# Editing a minibinder against a Nitrospira archease

The surface this binder covers on archease, from an unclassified Nitrospira, is a mix of helix, loop and strand. Exposed hydrophobic side chains lie among charged residues and backbone groups available for hydrogen bonding. Our 72-residue minibinder meets it with its N-terminal loop and third helix.

Target sequence: MTDDMGKAHRFLDEIVLGDLAFEATGNSVSELFAAAGLAVIEVMADPLTVETNWTKDCFLSESELEDLFFEWLNSIVFIKDVEGVVFHKVHAMVRQDSENNLWHLDATLTGDRVDAARQDLRTDVKAVTKHLFEIRHDESGWYARAVLDL

Starting binder: RPPFWGIADFLSEEDFKRFFKSEKEAVEVMLKAFERVIKKAKEEGLSDEEIEERLERYIDIFKKMYRRYKRR

Predicted structure:
């Protein structure tokens, strides 16, 4: 699949009955994490309608990249559930620490507390699942697929 | 459609501080939050099944919150 100009993720409406799947791409692993993070936040609310009065840094480390990616996406859902927020933007920096056999994520989530009078709220996400969960790197760059439990 | 509630909607800052003090206080705060969730859910017309599903989800969130999450 070829990347669309100006778009790093897309939703797949024919793959998973009753849930929502998406694919994401990036020229770097950091861009992939950001693109996938953006997909998750867009499912829950239109980012253009969410102000930036709330910010949280997220730091994760895992030995396997796939585990780091899974924890990243699920952290977005968890933070929404704990803090009662929806999101405007995400920033992600991923690095490999080969000396310690770790992958690290430094991310920032920006948004605001849920306010249905001002925000275009869409669909609540319960979790990111392991069903059809994939992250890979090939000649075209970074690719990932995930299924959201709605 | 389930409402976009967070646990923070049902806990004061004092409740959050108490939540991290001990396992006993975490359970007490969780039960207080459940009473508030049930009251609000009934006011908004959620069915008993919808309320039960929400509480089951919140139990898992509270467990994860107690072990791993620090509010900032």
């Amino acid at each position: 699949m070829t990347d669309d100009m100006g778009k790093a993720h897309r939703f797949l409406d024919e793959i998973v009955l009753g849930d929502l799947a998406f694919e994401a791409t990036g020229n770097s692993v950091s861009e992939l994490f950001a693109a996938a993070g953006l997909a998750v936040i867009e499912v829950m609310a239109d980012p253009l309608t969410v102000e930036t009065n709330w910010t949280k840094d997220c730091f994760l480390s895992e030995s396997e990249l796939e585990d780091l990616f899974f924890e990243w996406l699920n952290s977005i859902v968890f933070i929404k559930d704990v803090e009662g927020v929806v999101f405007h933007k995400v920033h992600a920096m991923v690095r490999q620490d080969s000396e310690n056999n770790l992958w690290h994520l430094d991310a920032t989530l920006t948004g605001d507390r849920v306010d249905a009078a001002r925000q275009d709220l869409r669909t609540d996400v319960k979790a990111v699942t392991k069903h059809l969960f994939e992250i890979r790197h090939d000649e075209s760059g970074w690719y990932a697929r995930a299924v959201l439990d709605l | 459609r389930p409402p976009f509630w967070g646990i923070a909607d049902f806990l004061s800052e004092e409740d959050f501080k108490r939540f991290f003090k001990s396992e006993k206080e975490a359970v007490e705060v969780m039960l207080k939050a459940f009473e508030r969730v049930i009251k609000k859910a009934k006011e908004e017309g959620l069915s008993d099944e919808e309320i039960e599903e929400r509480l089951e989800r919140y139990i898992d969130i509270f467990k994860k919150m107690y072990r791993r999450y620090k509010r900032r």

All structures and binding effects here are computed, not measured. Each variant is made from the current lead, the best design so far, and compared with it. Edits are always to the binder.

## 1. P3→E

P3→E is predicted to strengthen binding. In the binder's N-terminal loop, proline only grazes the target's D124, while glutamate packs against it. Binder R1 gains a hydrogen bond to the backbone of target L121, and binder F4 loses touch with target T123 and D124. Glutamate and aspartate repel, so the gain may come from the loop resettling without the rigid proline. This variant becomes the current lead.

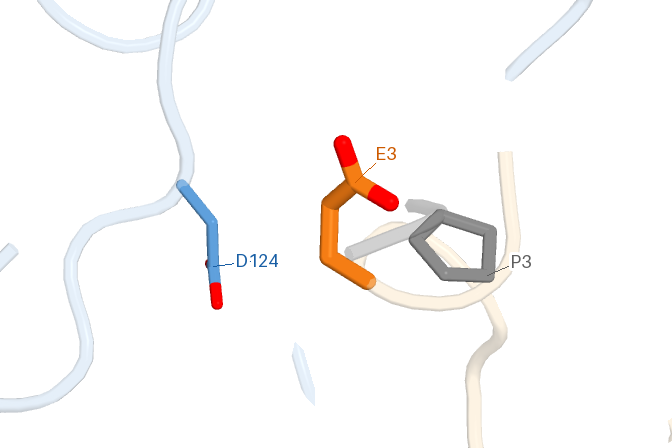
P3→E beside target D124, with the old side chain gray, the new one orange and target residues blue. In every panel, a dashed line is a polar contact in that particular model; a bond that most other predictions lack is treated as absent in the text.

## 2. R1→D/A8→M

Set against the current lead, R1→D/A8→M has far inferior predicted binding. In the lead's loop, R1 hydrogen-bonds to the backbone of target L121 and R122, while A8 bonds backbone to backbone with target V82 and packs against E83. The variant finds no reliable binding position. Charge reversal, added bulk or both could be responsible.

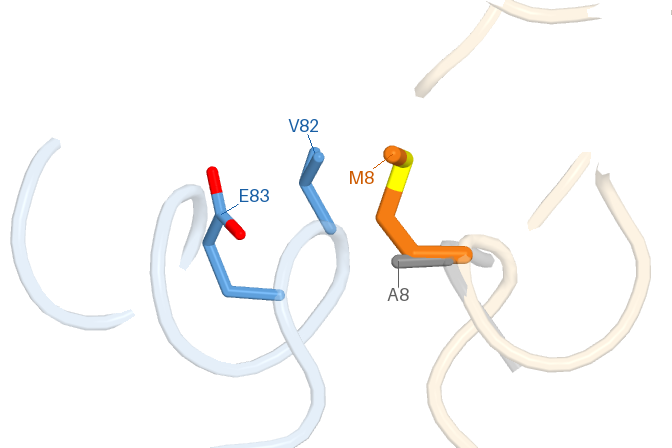
A8→M near target V82 and E83, with the variant laid onto the earlier design's pose.

## 3. R1→E/E3→V

The R1→E/E3→V variant is expected to bind much less strongly than the lead. Glutamate at position 1 loses arginine's hold on target L121 and R122, and valine only brushes target D124. Binder F4 picks up target K80 and D124, evidently without compensating. Glutamate cannot donate hydrogen bonds as arginine does, though the valine may also contribute.

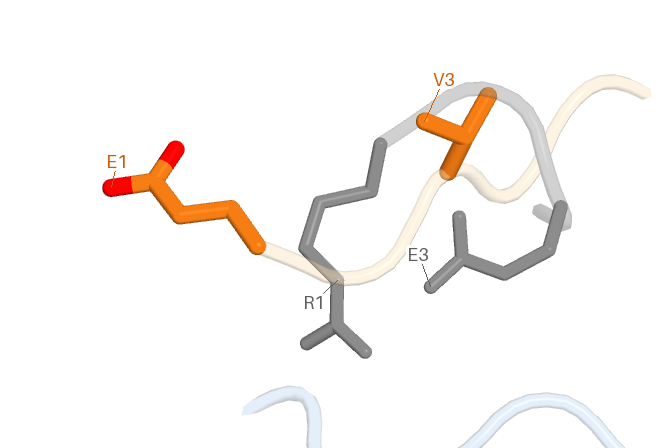
R1→E/E3→V, with the old binder laid onto the new pose and no target residue close enough to draw.

## 4. R57→Q

With R57→Q, in helix 3, the modelled interface binds about as well as before. Arginine forms a salt bridge with target D81 and packs against K126, whereas glutamine just skims D124. Binder I7 and F16 gain packing on target V82, which may offset the loss. The lead keeps its arginine.

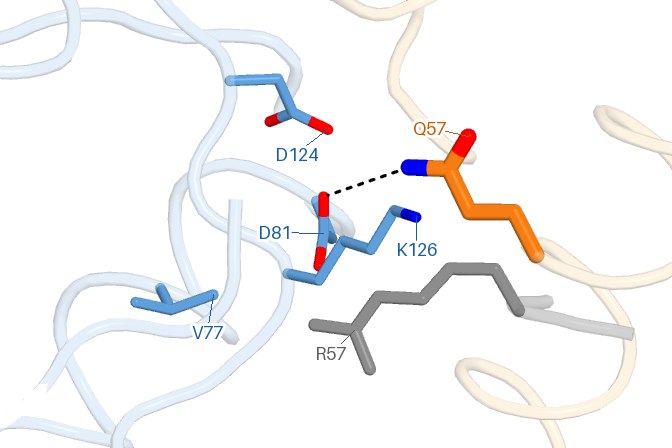
R57→Q among target V77, D81, D124 and K126.

## 5. R57→E/M65→F

R57→E/M65→F sharply weakens predicted binding, leaving no dependable placement on the target. Glutamate would put a negative charge where arginine pairs with target D81. Farther along helix 3, a rigid ring replaces a flexible methionine that fits against target F78 and V82. Either repulsion or crowding is plausible.

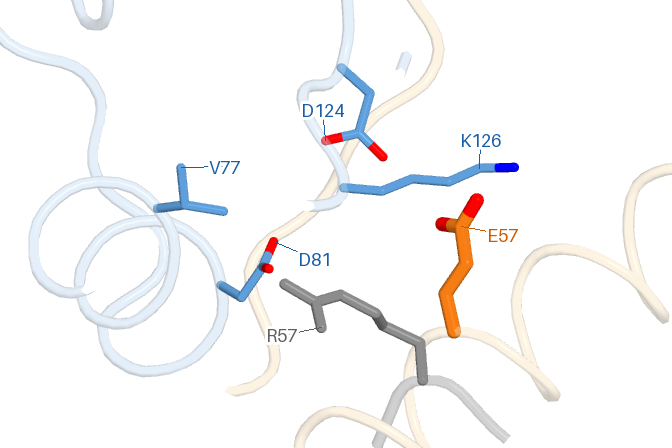
R57→E among target V77, D81, D124 and K126.

## 6. F4→S/R57→N

Compared with the lead, F4→S/R57→N is computed to be a far inferior binder, and its position on the target becomes uncertain. The loop's F4 rests on a hydrophobic patch of target M44, V86, V114 and L121, which a small, polar serine could hardly cover. Asparagine also removes the salt bridge to target D81. Since glutamine is tolerated at 57, serine is the likelier culprit, though neither edit is tested alone.

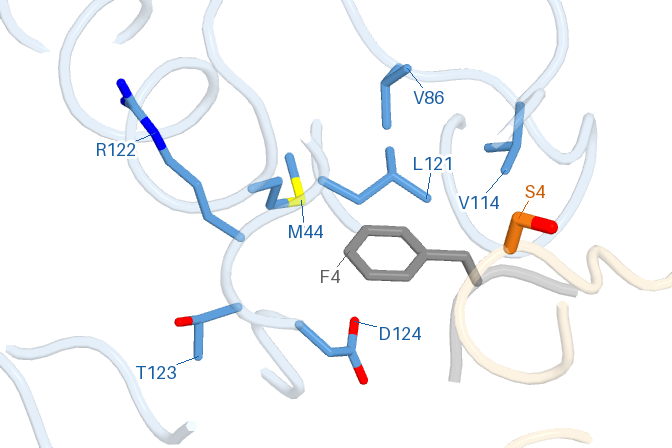
F4→S laid onto the earlier design's pose, with target M44, V86, V114, L121, R122, T123 and D124.

## 7. I7→K/A8→K

The I7→K/A8→K variant should bind far less strongly, according to the prediction. In the lead, these loop residues make backbone hydrogen bonds, I7 with target D81 and V82, and A8 with V82. Lysines retain the same backbone groups, yet no convincing complex emerges. Long, charged side chains may disturb the close approach these bonds need.

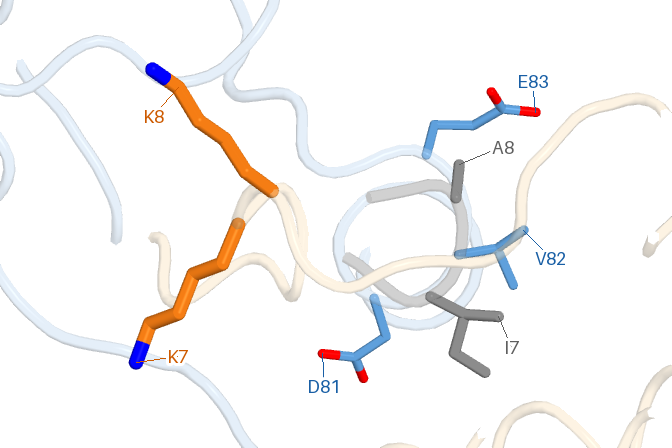
I7→K/A8→K laid onto the earlier design's pose, beside target D81, V82 and E83.

## 8. R1→Q/I61→H

For R1→Q/I61→H, the predicted interface binds much worse. Glutamine still packs against target L121 but loses arginine's hydrogen bonds to the target backbone. In helix 3, histidine keeps isoleucine's contacts with target F78 and D81 and adds a hydrogen bond to D81. That bond may not repay the cost of burying a polar ring, or the loss at position 1 may dominate.

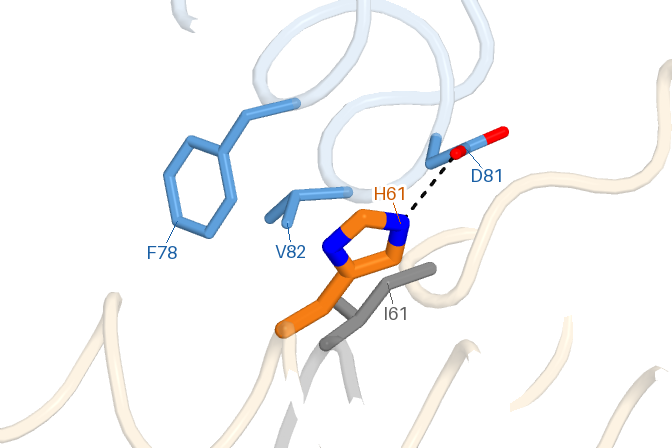
I61→H beside target F78, D81 and V82.

## 9. R1→K

R1→K leaves predicted binding about as it is. Lysine keeps the packing and backbone hydrogen bond with target L121, while the bond to R122 disappears. A long, positively charged hydrogen-bond donor seems sufficient here. The lead stays unchanged.

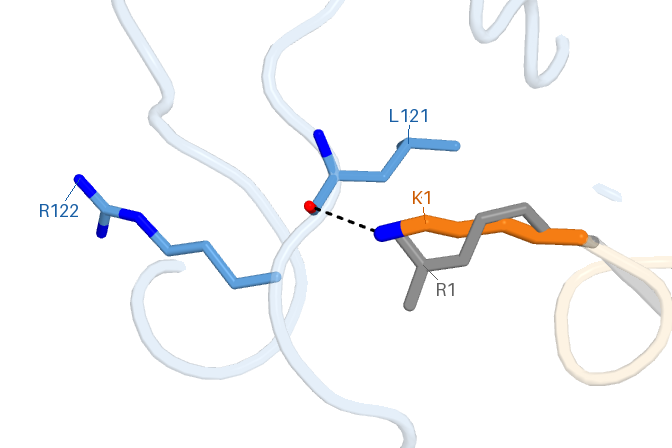
R1→K beside target L121 and R122.

## 10. E3→N/Y58→I

Against the lead, E3→N/Y58→I is nearly indistinguishable in computed binding and is not kept. Asparagine only grazes target D124, and position 58, in helix 3, has no lasting target contact with either side chain. Binder R1 loses its hydrogen bonds, and I7 its bond to target V82. New packing may compensate, from F4 on target T123 and D124 and from I7 on V82.

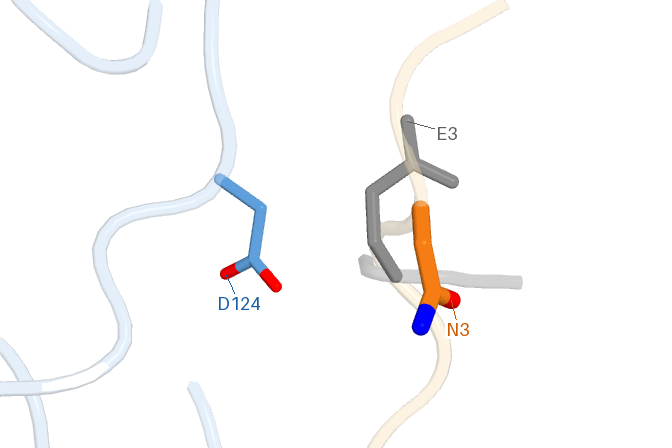
E3→N beside target D124.

## 11. E53→I

The E53→I variant is predicted to bind about as strongly as the lead. This helix 3 glutamate forms a salt bridge with target K126 in the starting design, but has no stable target contact in the current lead. Isoleucine has none either, which probably explains the indifference. E53 stays.

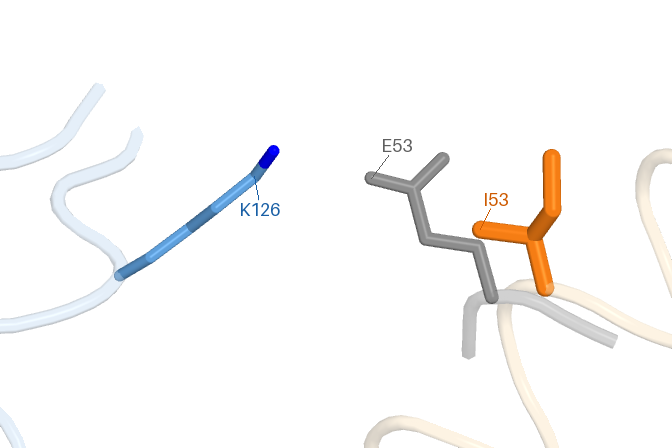
E53→I near target K126.

## 12. F4→H

With F4→H, the modelled interface binds far worse. Histidine still touches target V114 and L121 but loses M44 and V86. Binder R1's hydrogen bonds and A8's packing on target E83 also go. This single edit suggests that the patch needs a large hydrophobic ring, and that a smaller, polar one unsettles the surrounding loop.

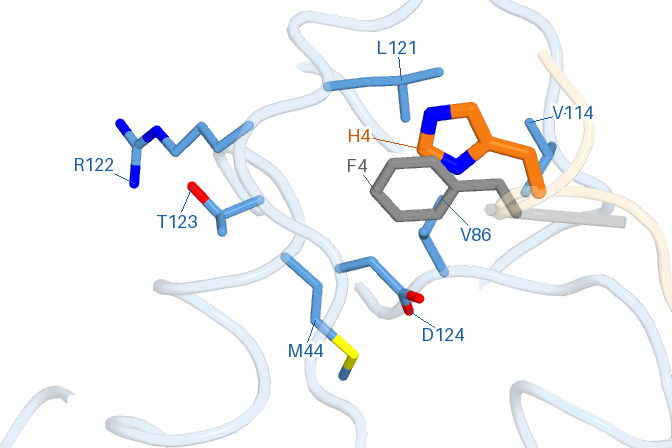
F4→H among target M44, V86, V114, L121, R122, T123 and D124.

## 13. E3→M/R68→Q

E3→M/R68→Q is expected to weaken binding. Methionine loses the contact with target D124, while glutamine in helix 3 packs against target F78, where arginine has no persistent contact. Binder R1 loses its hydrogen bonds, as P2 gains packing on target L121 and F4 on K80 and D124. Variant 10 tolerates a similar rearrangement, so the contacts do not fully explain this decline.

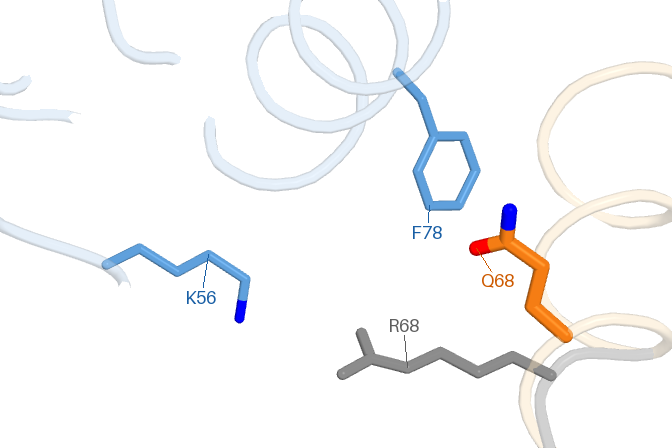
R68→Q near target K56 and F78.

## 14. I7→V/R67→E

Set beside the lead, I7→V/R67→E shows superior predicted binding. The smaller valine preserves the loop's backbone hydrogen bonds with target D81 and V82. Position 67, in helix 3, makes no regular target contact before or after, and binder A8 loses its packing on target E83. These contacts do not account for the gain, and neither edit can be credited alone. Both carry forward into the new lead.

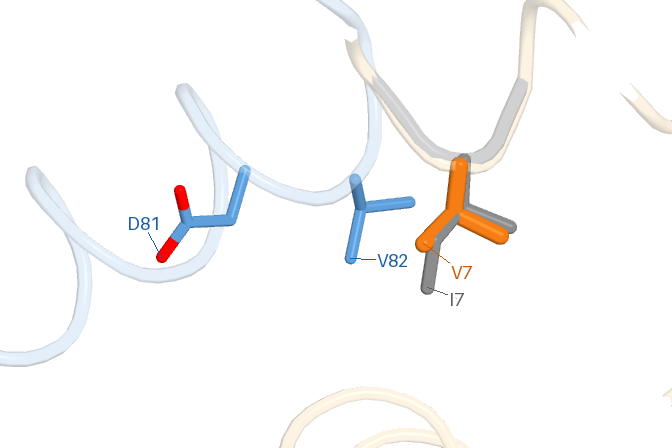
I7→V beside target D81 and V82.

## 15. D9→S

The D9→S variant is computed to bind much less strongly than the new lead. This loop aspartate forms a salt bridge with target R113, while the short, neutral serine makes no lasting contact. Binder R1 also lets go of target L121 and R122, although P2 and F4 gain some packing. The charge pair probably helps hold the whole loop in position.

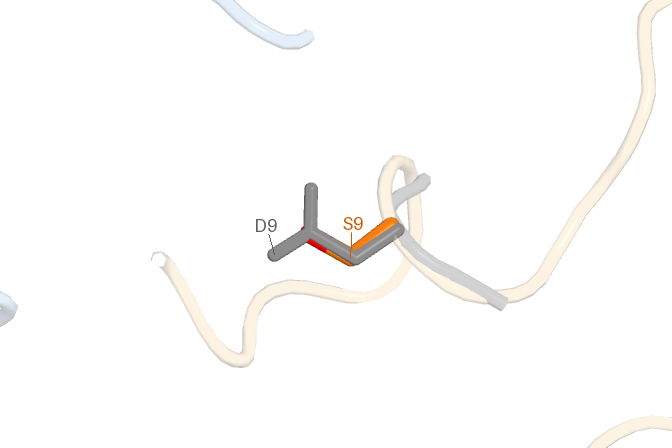
D9→S, with the old binder laid onto the new pose and no target residue close enough to draw.

## 16. I61→V

For I61→V, the predicted interface binds much the same. Both side chains pack against target D81 from helix 3, so the extra carbon of isoleucine appears to add little. The lead retains I61.

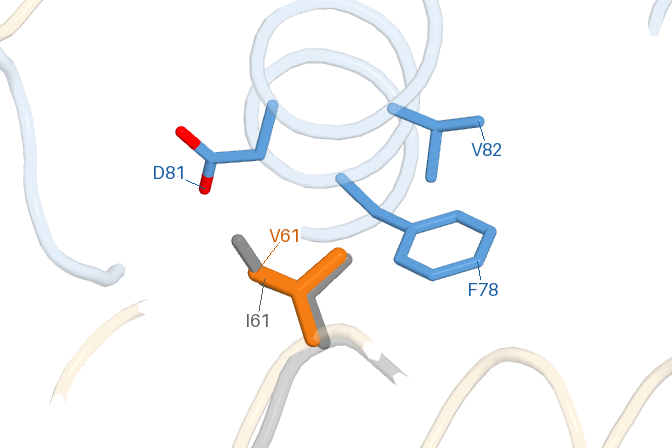
I61→V beside target F78, D81 and V82.

## 17. R72→Q

R72→Q leaves expected binding essentially unchanged and is not adopted. Neither arginine nor glutamine at the binder's C-terminus engages the target consistently, so this charge seems to matter little.

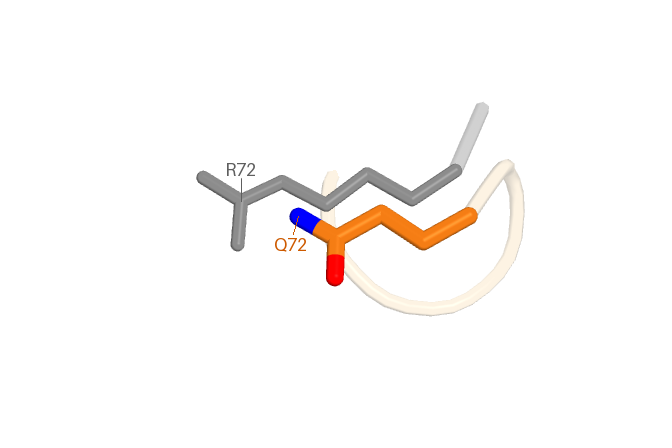
R72→Q, with no target residue close enough to draw.

## What this target wants from a binder

The best design is variant 14, carrying P3→E/I7→V/R67→E. It has a confidently modelled interface and is predicted to bind far better than the starting design.

Final binder: RPEFWGVADFLSEEDFKRFFKSEKEAVEVMLKAFERVIKKAKEEGLSDEEIEERLERYIDIFKKMYERYKRR

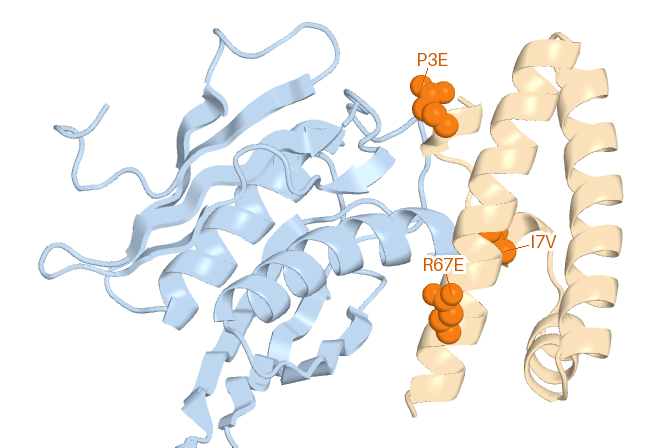
The final complex, with the target pale blue, the binder pale orange and side chains that differ from the start as orange spheres.

The predictions favor a well-seated N-terminal loop. The clearest preferences are for a large hydrophobic ring at binder position 4, covering target M44, V86, V114 and L121, and an acidic side chain at 9, facing target R113. Arginine or lysine suits position 1, beside target L121, and glutamate beats proline at 3. Valine and alanine at 7 and 8 accommodate backbone pairing with target D81 and V82.

Helix 3 supplies the rest of the final interface. Binder R57 pairs with target D81 and D124, although neutral glutamine is tolerated in an earlier lead. Isoleucine or valine serves at 61. Binder K64, M65 and R68 pack against target F78, with R68 also reaching E71 and S75, but none of these is edited alone.

The predictions argue most directly against polar replacements for F4 and against removing D9's charge. With less certainty, because the edits come in pairs, they also disfavor acidic or neutral residues at 1, long side chains at 7 and 8, glutamate at 57, histidine at 61 and phenylalanine at 65.